Reshaping a nanobody against a Marinobacter peptidase M15A domain protein

The target is a peptidase M15A C-terminal domain-containing protein from Marinobacter sp., possibly one domain of it. The site combines helices with neighbouring loops and strands.

Target sequence: MIDWSDYPNFTEAEMRCKGFAKGLCSCGGQADMKPSFMMTLQRVRNAFGRPMVVNSGFRCPDYDKFLGGAGIHPKGRAADIRVSGENAYHLLGCAYAMDVWGIGLKQHGPWPGRFMHLDTMSGPKRPRIWSYT

Starting nanobody (VHH): QVQLQESGGGLVQAGGSLRLSCAASGTITSIYPTGWYRQAPGKERELVASITDDDKTNYADSVKGRFTISRDNAKNTVYLQMNSLKPEDTAVYYCAVVQEEGDYRGFSTAYWGQGTQVTVSS

Here is the predicted structure of the unmutated complex.
């Protein structure tokens, strides 16, 4: 079980599956994040030195499928961070330096909708950077 | 803000077909992930089918092979074609979309339709 005091810049609440409060799933608002991922994310946060707004942390399988996800957020090894412009440039550098092997970029469209996906997945499709359409 | 209008529900004999429509209007900035849910009396609402912004589809096991979700981007409308209907498909059907909100907190917002009744008689 996660001791959230080990990750002082993140909360259980912001990592909860956002589909539950919206009525899009029945998971009860799970936040089943892996401690190893949360440690990496905290290291990224320390190096970045700026607030990281979490759009999405844990997603239960049903909510992830609804959003068209690849099954990564249900594993508790990913977070989507709201970020654009100069902050996205710096966050990318910090994530690379901390061996974040999965980096997905949405840096087009309206500024408020821009984000960066960070994950610590391994296997044949990592390391990888990609763009969302 | 997004408004959703379901249509196409009604009474149908077992083995029959219906096509539900979910038309989106209002502040539409792009194509959204869209899902059809249903709720029978005394049961929890359940996801029946969904289609993503890049046309990836998912179905509940109970409807696979019978239901097909599709999208018409020109009309901002998502359809649920329901074939080989059974009495257990009787429910209020709702559509829902998720739009990523660009606020400082980064939360997405879900919008729900009012629902359309589907009744399948034996």
């Amino acid at each position: 079980m996660i001791d959230w005091s080990d990750y002082p810049n993140f909360t259980e609440a912001e990592m909860r599956c956002k589909g539950f409060a919206k009525g899009l799933c029945s998971c009860g608002g799970q936040a089943d994040m892996k401690p190893s991922f949360m440690m990496t994310l905290q290291r990224v946060r320390n190096a970045f030195g700026r607030p990281m707004v979490v759009n999405s942390g844990f997603r239960c399988p049903d909510y992830d499928k609804f959003l068209g996800g690849a099954g990564i957020h249900p594993k508790g090894r990913a977070a989507d961070i709201r970020v654009s412009g100069e902050n996205a440039y710096h966050l990318l550098g910090c994530a690379y330096a901390m061996d974040v092997w999965g980096i997905g970029l949405k840096q087009h469209g309206p500024w408020p909708g821009r984000f960066m996906h960070l994950d610590t997945m391994s296997g044949p499709k990592r390391p990888r950077i990609w763009s969302y359409t | 803000q997004v408004q959703l209008q379901e249509s196409g529900g009604g009474l149908v004999q077992a083995g029959g077909s219906l096509r539900l429509s979910c038309a989106a209007s209002g502040t539409i900035t792009s194509i959204y992930p869209t899902g059809w849910y249903r709720q029978a009396p005394g049961k929890e609402r359940e996801l029946v089918a969904s289609i993503t912004d890049d046309d990836k589809t998912n179905y509940a096991d109970s409807v696979k092979g019978r239901f097909t979700i599709s999208r018409d981007n020109a009309k901002n409308t998502v359809y649920l074609q329901m074939n080989s209907l059974k009495p257990e498909d009787t429910a209020v059907y709702y559509c829902a979309v998720v739009q990523e909100e660009g606020d400082y907190r980064g939360f997405s917002t879900a919008y729900w339709g009012q629902g359309t009744q589907v009744t399948v008689s034996s």

Residues are numbered sequentially along each chain, not by an antibody scheme. All structures here are computed, so every outcome is a prediction rather than a measurement.

At the start, binder P33, S50 and V98 gather around F66 on a target helix, while binder N58 rests against target K65. The binder's Y37, S108, A110 and W112 meet the target's K22 to L24 segment. Each mutant is compared with the parent sequence, meaning the best design so far.

1. Q: What do S50L and T52S do together in CDR2?
A: The modelled interface deteriorates, and neither swap is kept. In the parent sequence, S50 lies against target F66, while T52 only grazes target K65 to G68. The mutant cannot be placed reliably on the target. Leucine may crowd F66, but the effects of the two swaps cannot be separated.

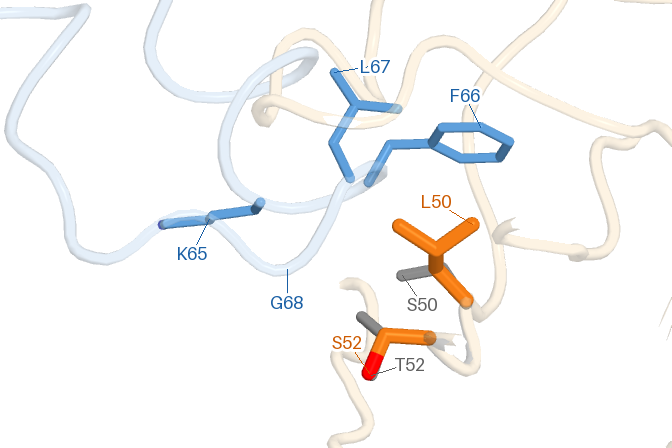
S50L and T52S laid onto the parent pose near target K65, F66, L67 and G68, with old side chains gray, new ones orange and target residues blue. Each close-up shows one of several predicted models, with close polar atoms joined by dashes; the discussion ignores those that don't recur across predictions.

2. Q: How does the CDR3 pair V98I and D103G fare?
A: It improves the modelled interface and becomes the parent sequence. V98 meets only target F66, whereas isoleucine, one carbon larger, also reaches target L24 and Y63. D103 merely brushes target R82 and P112, but G103 makes a hydrogen bond from its backbone to that of target G113. Fuller hydrophobic packing and glycine's flexibility could each contribute.

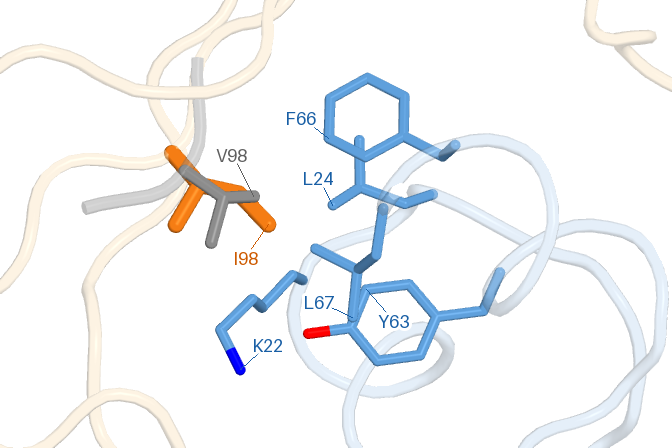
V98I among target K22, L24, Y63, F66 and L67.

3. Q: What follows from P33S in CDR1?
A: The modelled interface improves, so serine is carried forward. It retains proline's contact with target F66 and adds a hydrogen bond to that residue's backbone. Binder Y32 now meets target L67, and binder I98 trades target L24 for K22 and L67. Serine can donate hydrogen bonds, which proline cannot, and it may also free the loop to settle against the helix.

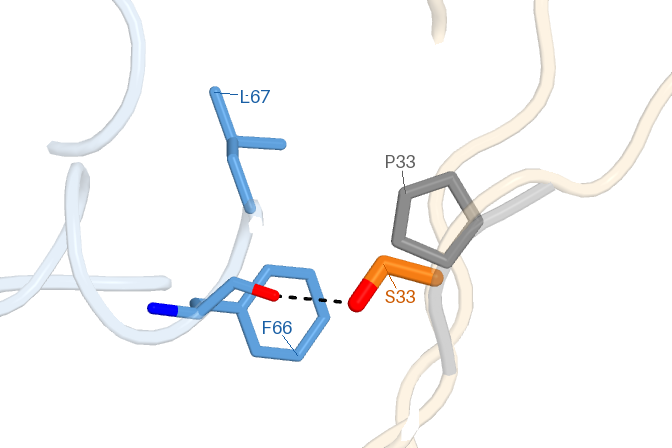
P33S beside target F66 and L67.

4. Q: What about S50I in CDR2?
A: The modelled interface deteriorates sharply, and S50 stays. Serine sits against target F66, but the isoleucine mutant has no dependable placement. Together with the earlier leucine mutant, this suggests too little room for a bulky side chain, even a hydrophobic one beside an aromatic ring.

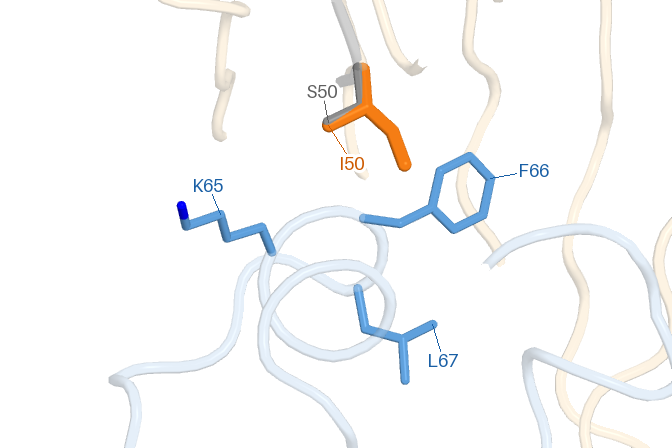
S50I overlaid on the parent pose, with target K65, F66 and L67.

5. Q: What is the effect of G35I in CDR1?
A: A large deterioration of the modelled interface rules it out. G35 lies at the edge of contact with target F66, and the mutant's position is too uncertain to assign contacts. Having no side chain, glycine probably leaves space that the target's ring needs.

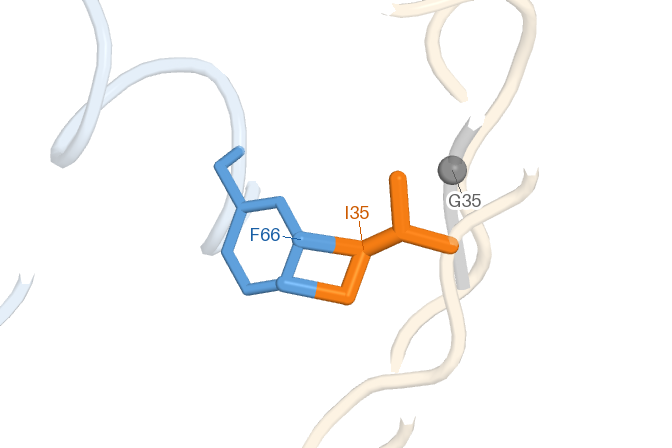
G35I next to target F66.

6. Q: How does the design respond to S33E in CDR1?
A: Its modelled interface deteriorates greatly, leaving the parent sequence in place. S33 both touches target F66 and bonds to its backbone, while no trustworthy arrangement emerges with glutamate. A longer, charged side chain may be hard to bury beside this hydrophobic surface.

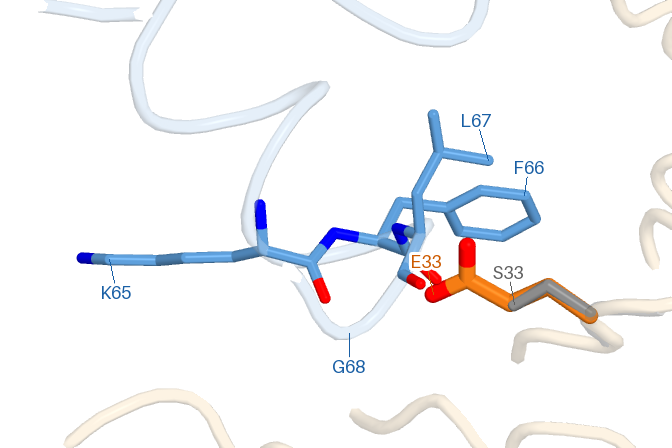
S33E superimposed on the parent pose near target K65 to G68.

7. Q: What does I98L do in CDR3?
A: The modelled interface holds about level, and I98 is retained. Leucine keeps target K22 and F66, gains L24, and gives up Y63 and L67. The bond from binder G103 to target G113 also disappears. Either hydrophobic isomer seems acceptable, though the contacts do not explain why these losses cost so little.

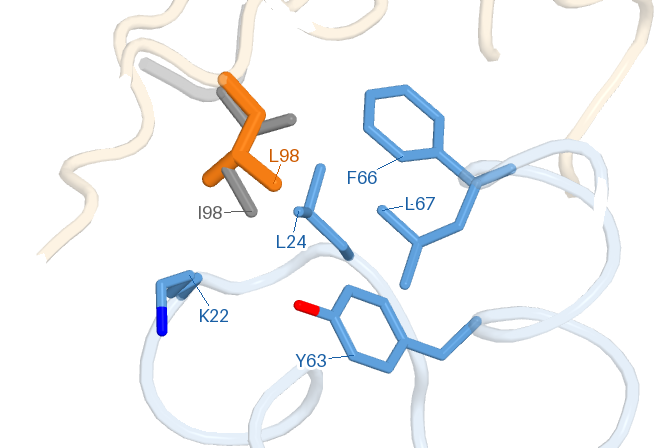
I98L with target K22, L24, Y63, F66 and L67.

8. Q: What happens with G35Y in CDR1 plus S108Q in CDR3?
A: Together they make the modelled interface deteriorate severely, and both are dropped. G35 and S108 have only glancing contact with target F66 and K22 respectively, and the mutant finds no convincing fit. Crowding by tyrosine would agree with the G35I result, but glutamine's share is unknown.

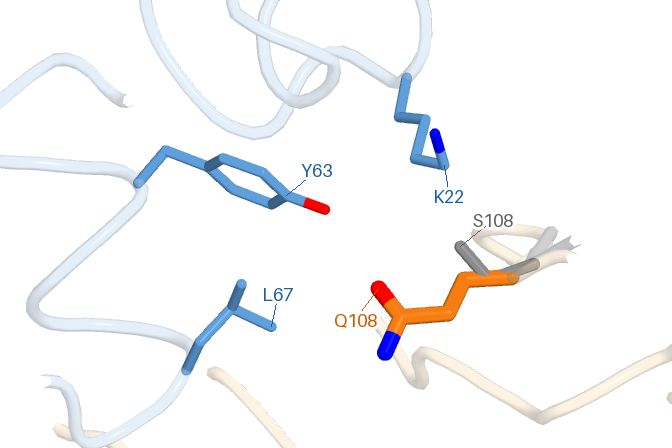
S108Q laid onto the parent pose near target K22, Y63 and L67.

9. Q: Where does Y104N in CDR3 lead?
A: To an improved modelled interface and a new parent sequence. Tyrosine lies against target R82 and P112, whereas asparagine keeps only P112. The contacts alone do not account for the gain, although a smaller polar residue may be easier for the loop to accommodate.

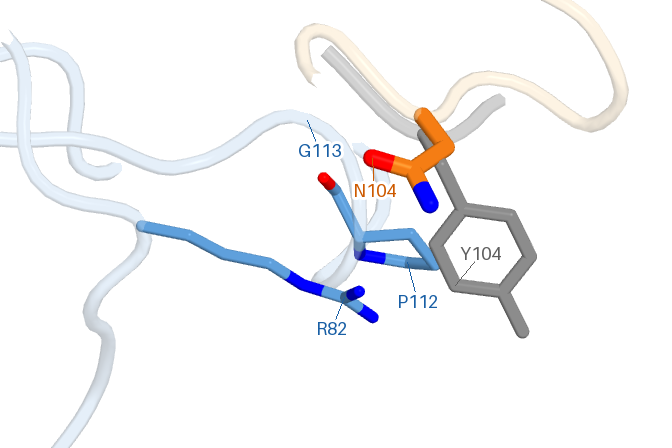
Y104N beside target R82, P112 and G113.

10. Q: What comes of combining S33F in CDR1 with N104Y in CDR3?
A: The modelled interface deteriorates steeply, so the pair is discarded. In the parent sequence, S33 bonds to the backbone of target F66 and N104 touches target P112. The mutant's contacts cannot be read with confidence. Tyrosine reverses the previous gain, and phenylalanine may be too large for position 33, though its effect is not isolated.

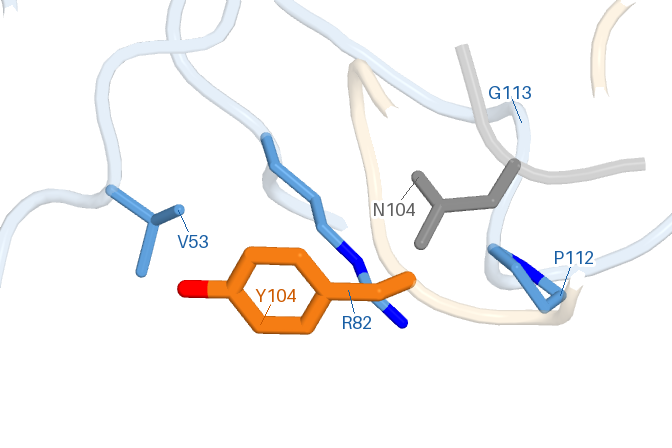
N104Y overlaid on the parent pose, with target V53, R82, P112 and G113.

11. Q: How does N104D in CDR3 compare?
A: It leaves the modelled interface about as good as before, and N104 remains. Aspartate preserves the contact with target P112 and adds a salt bridge to target R82. The cost of stripping water from both charges may offset their attraction.

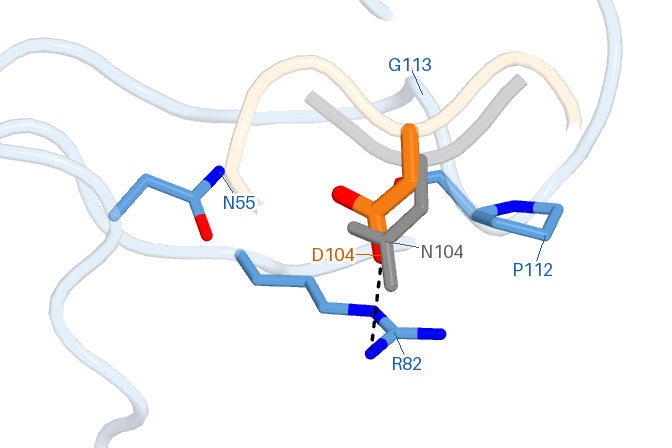
N104D near target N55, R82, P112 and G113.

12. Q: And T109R, also in CDR3?
A: The modelled interface is essentially unchanged, and the swap is not adopted. Threonine and arginine both just skim target K22, which suggests that this position is too peripheral for the added length and charge to matter.

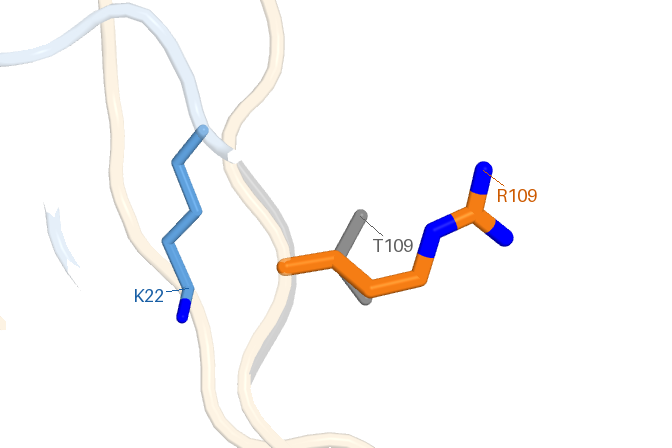
T109R beside target K22.

13. Q: What results from Y32E in CDR1?
A: The modelled interface deteriorates markedly, so Y32 is kept. Its ring rests on target L67, whereas glutamate makes no lasting target contact. The backbone bond between binder R105 and target P112 is lost too. A carboxylate is probably a poor substitute for an aromatic surface against leucine.

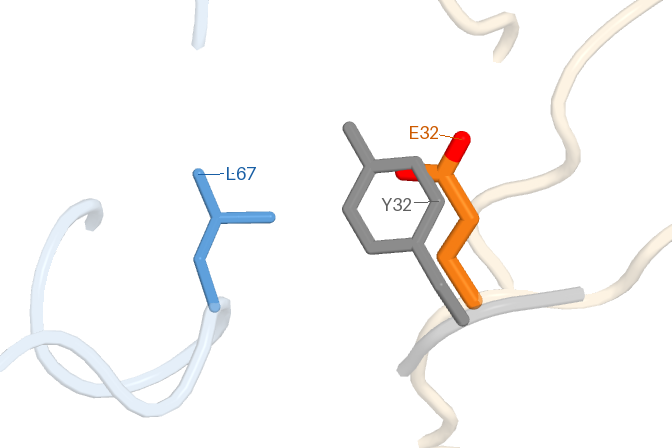
Y32E next to target L67.

14. Q: How does S33R in CDR1 turn out?
A: With arginine, the modelled interface deteriorates heavily, and S33 stays. R33 touches target F66 and L67, bonding to the backbone of L67 instead of F66, while binder S50 gains a bond to the F66 backbone. Binder I98 picks up target L24 but loses K22, Y63 and L67. The long side chain appears to make its contacts at the expense of neighbouring packing.

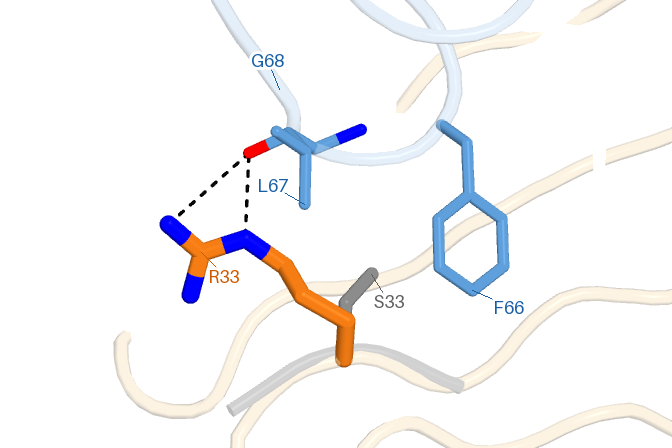
S33R with target F66, L67 and G68.

15. Q: What does R105P do in CDR3?
A: The modelled interface deteriorates, and R105 is retained. Despite lying near the like charge of target K106, arginine rests on target G113 and F115 and forms a backbone bond with P112. Proline only brushes P112, and binder N104 loses its hold on that residue. Proline's missing backbone NH and short reach plausibly outweigh any relief from repulsion.

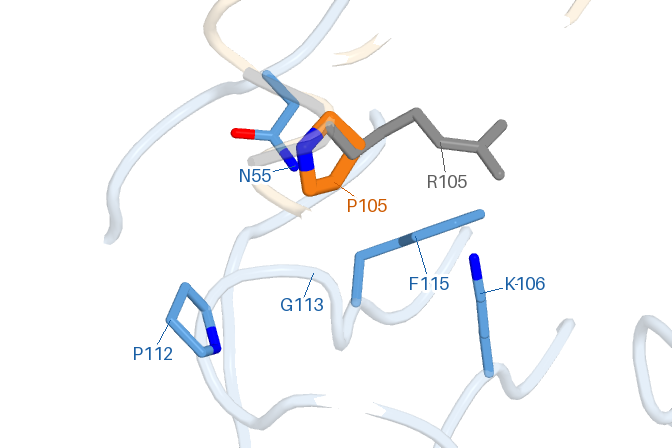
R105P among target N55, K106, P112, G113 and F115.

16. Q: What does S33E do now that the parent sequence carries N104?
A: Once again the modelled interface deteriorates greatly, and the swap is rejected. Serine's packing and hydrogen bond at target F66 give way to a complex with no reliable geometry, consistent with a preference for a small polar residue here.

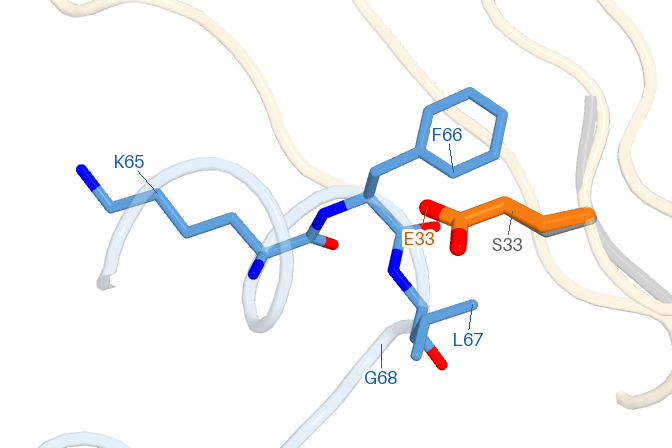
S33E laid onto the parent pose beside target K65, F66, L67 and G68.

The best design carries P33S, V98I, D103G and Y104N. Its modelled interface is far better than the starting one and is predicted with moderate confidence.

Final sequence: QVQLQESGGGLVQAGGSLRLSCAASGTITSIYSTGWYRQAPGKERELVASITDDDKTNYADSVKGRFTISRDNAKNTVYLQMNSLKPEDTAVYYCAVIQEEGGNRGFSTAYWGQGTQVTVSS

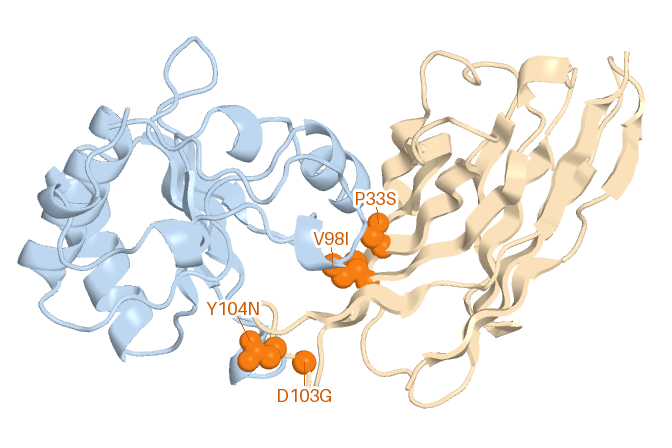
The final complex, with the target pale blue, the binder pale orange and side chains that differ from the start as orange spheres.

Against this target, the predictions favor a binder that surrounds target F66 and L67 without crowding them. That means an aromatic at binder position 32, a small hydrogen-bonding residue at 33, glycine at 35, serine at 50, and isoleucine or leucine at 98. Binder Y37, L47, N58, A110 and W112 extend the contact across target K22 to L24, K65 and F66, although alternatives there are untested.

Along target P112 and G113, the predictions favor CDR3 backbone hydrogen bonds, with asparagine or aspartate at binder 104, arginine at 105 and possibly glycine at 103. They argue against bulk at 33, 35 or 50, glutamate at 32 or 33, and proline at 105.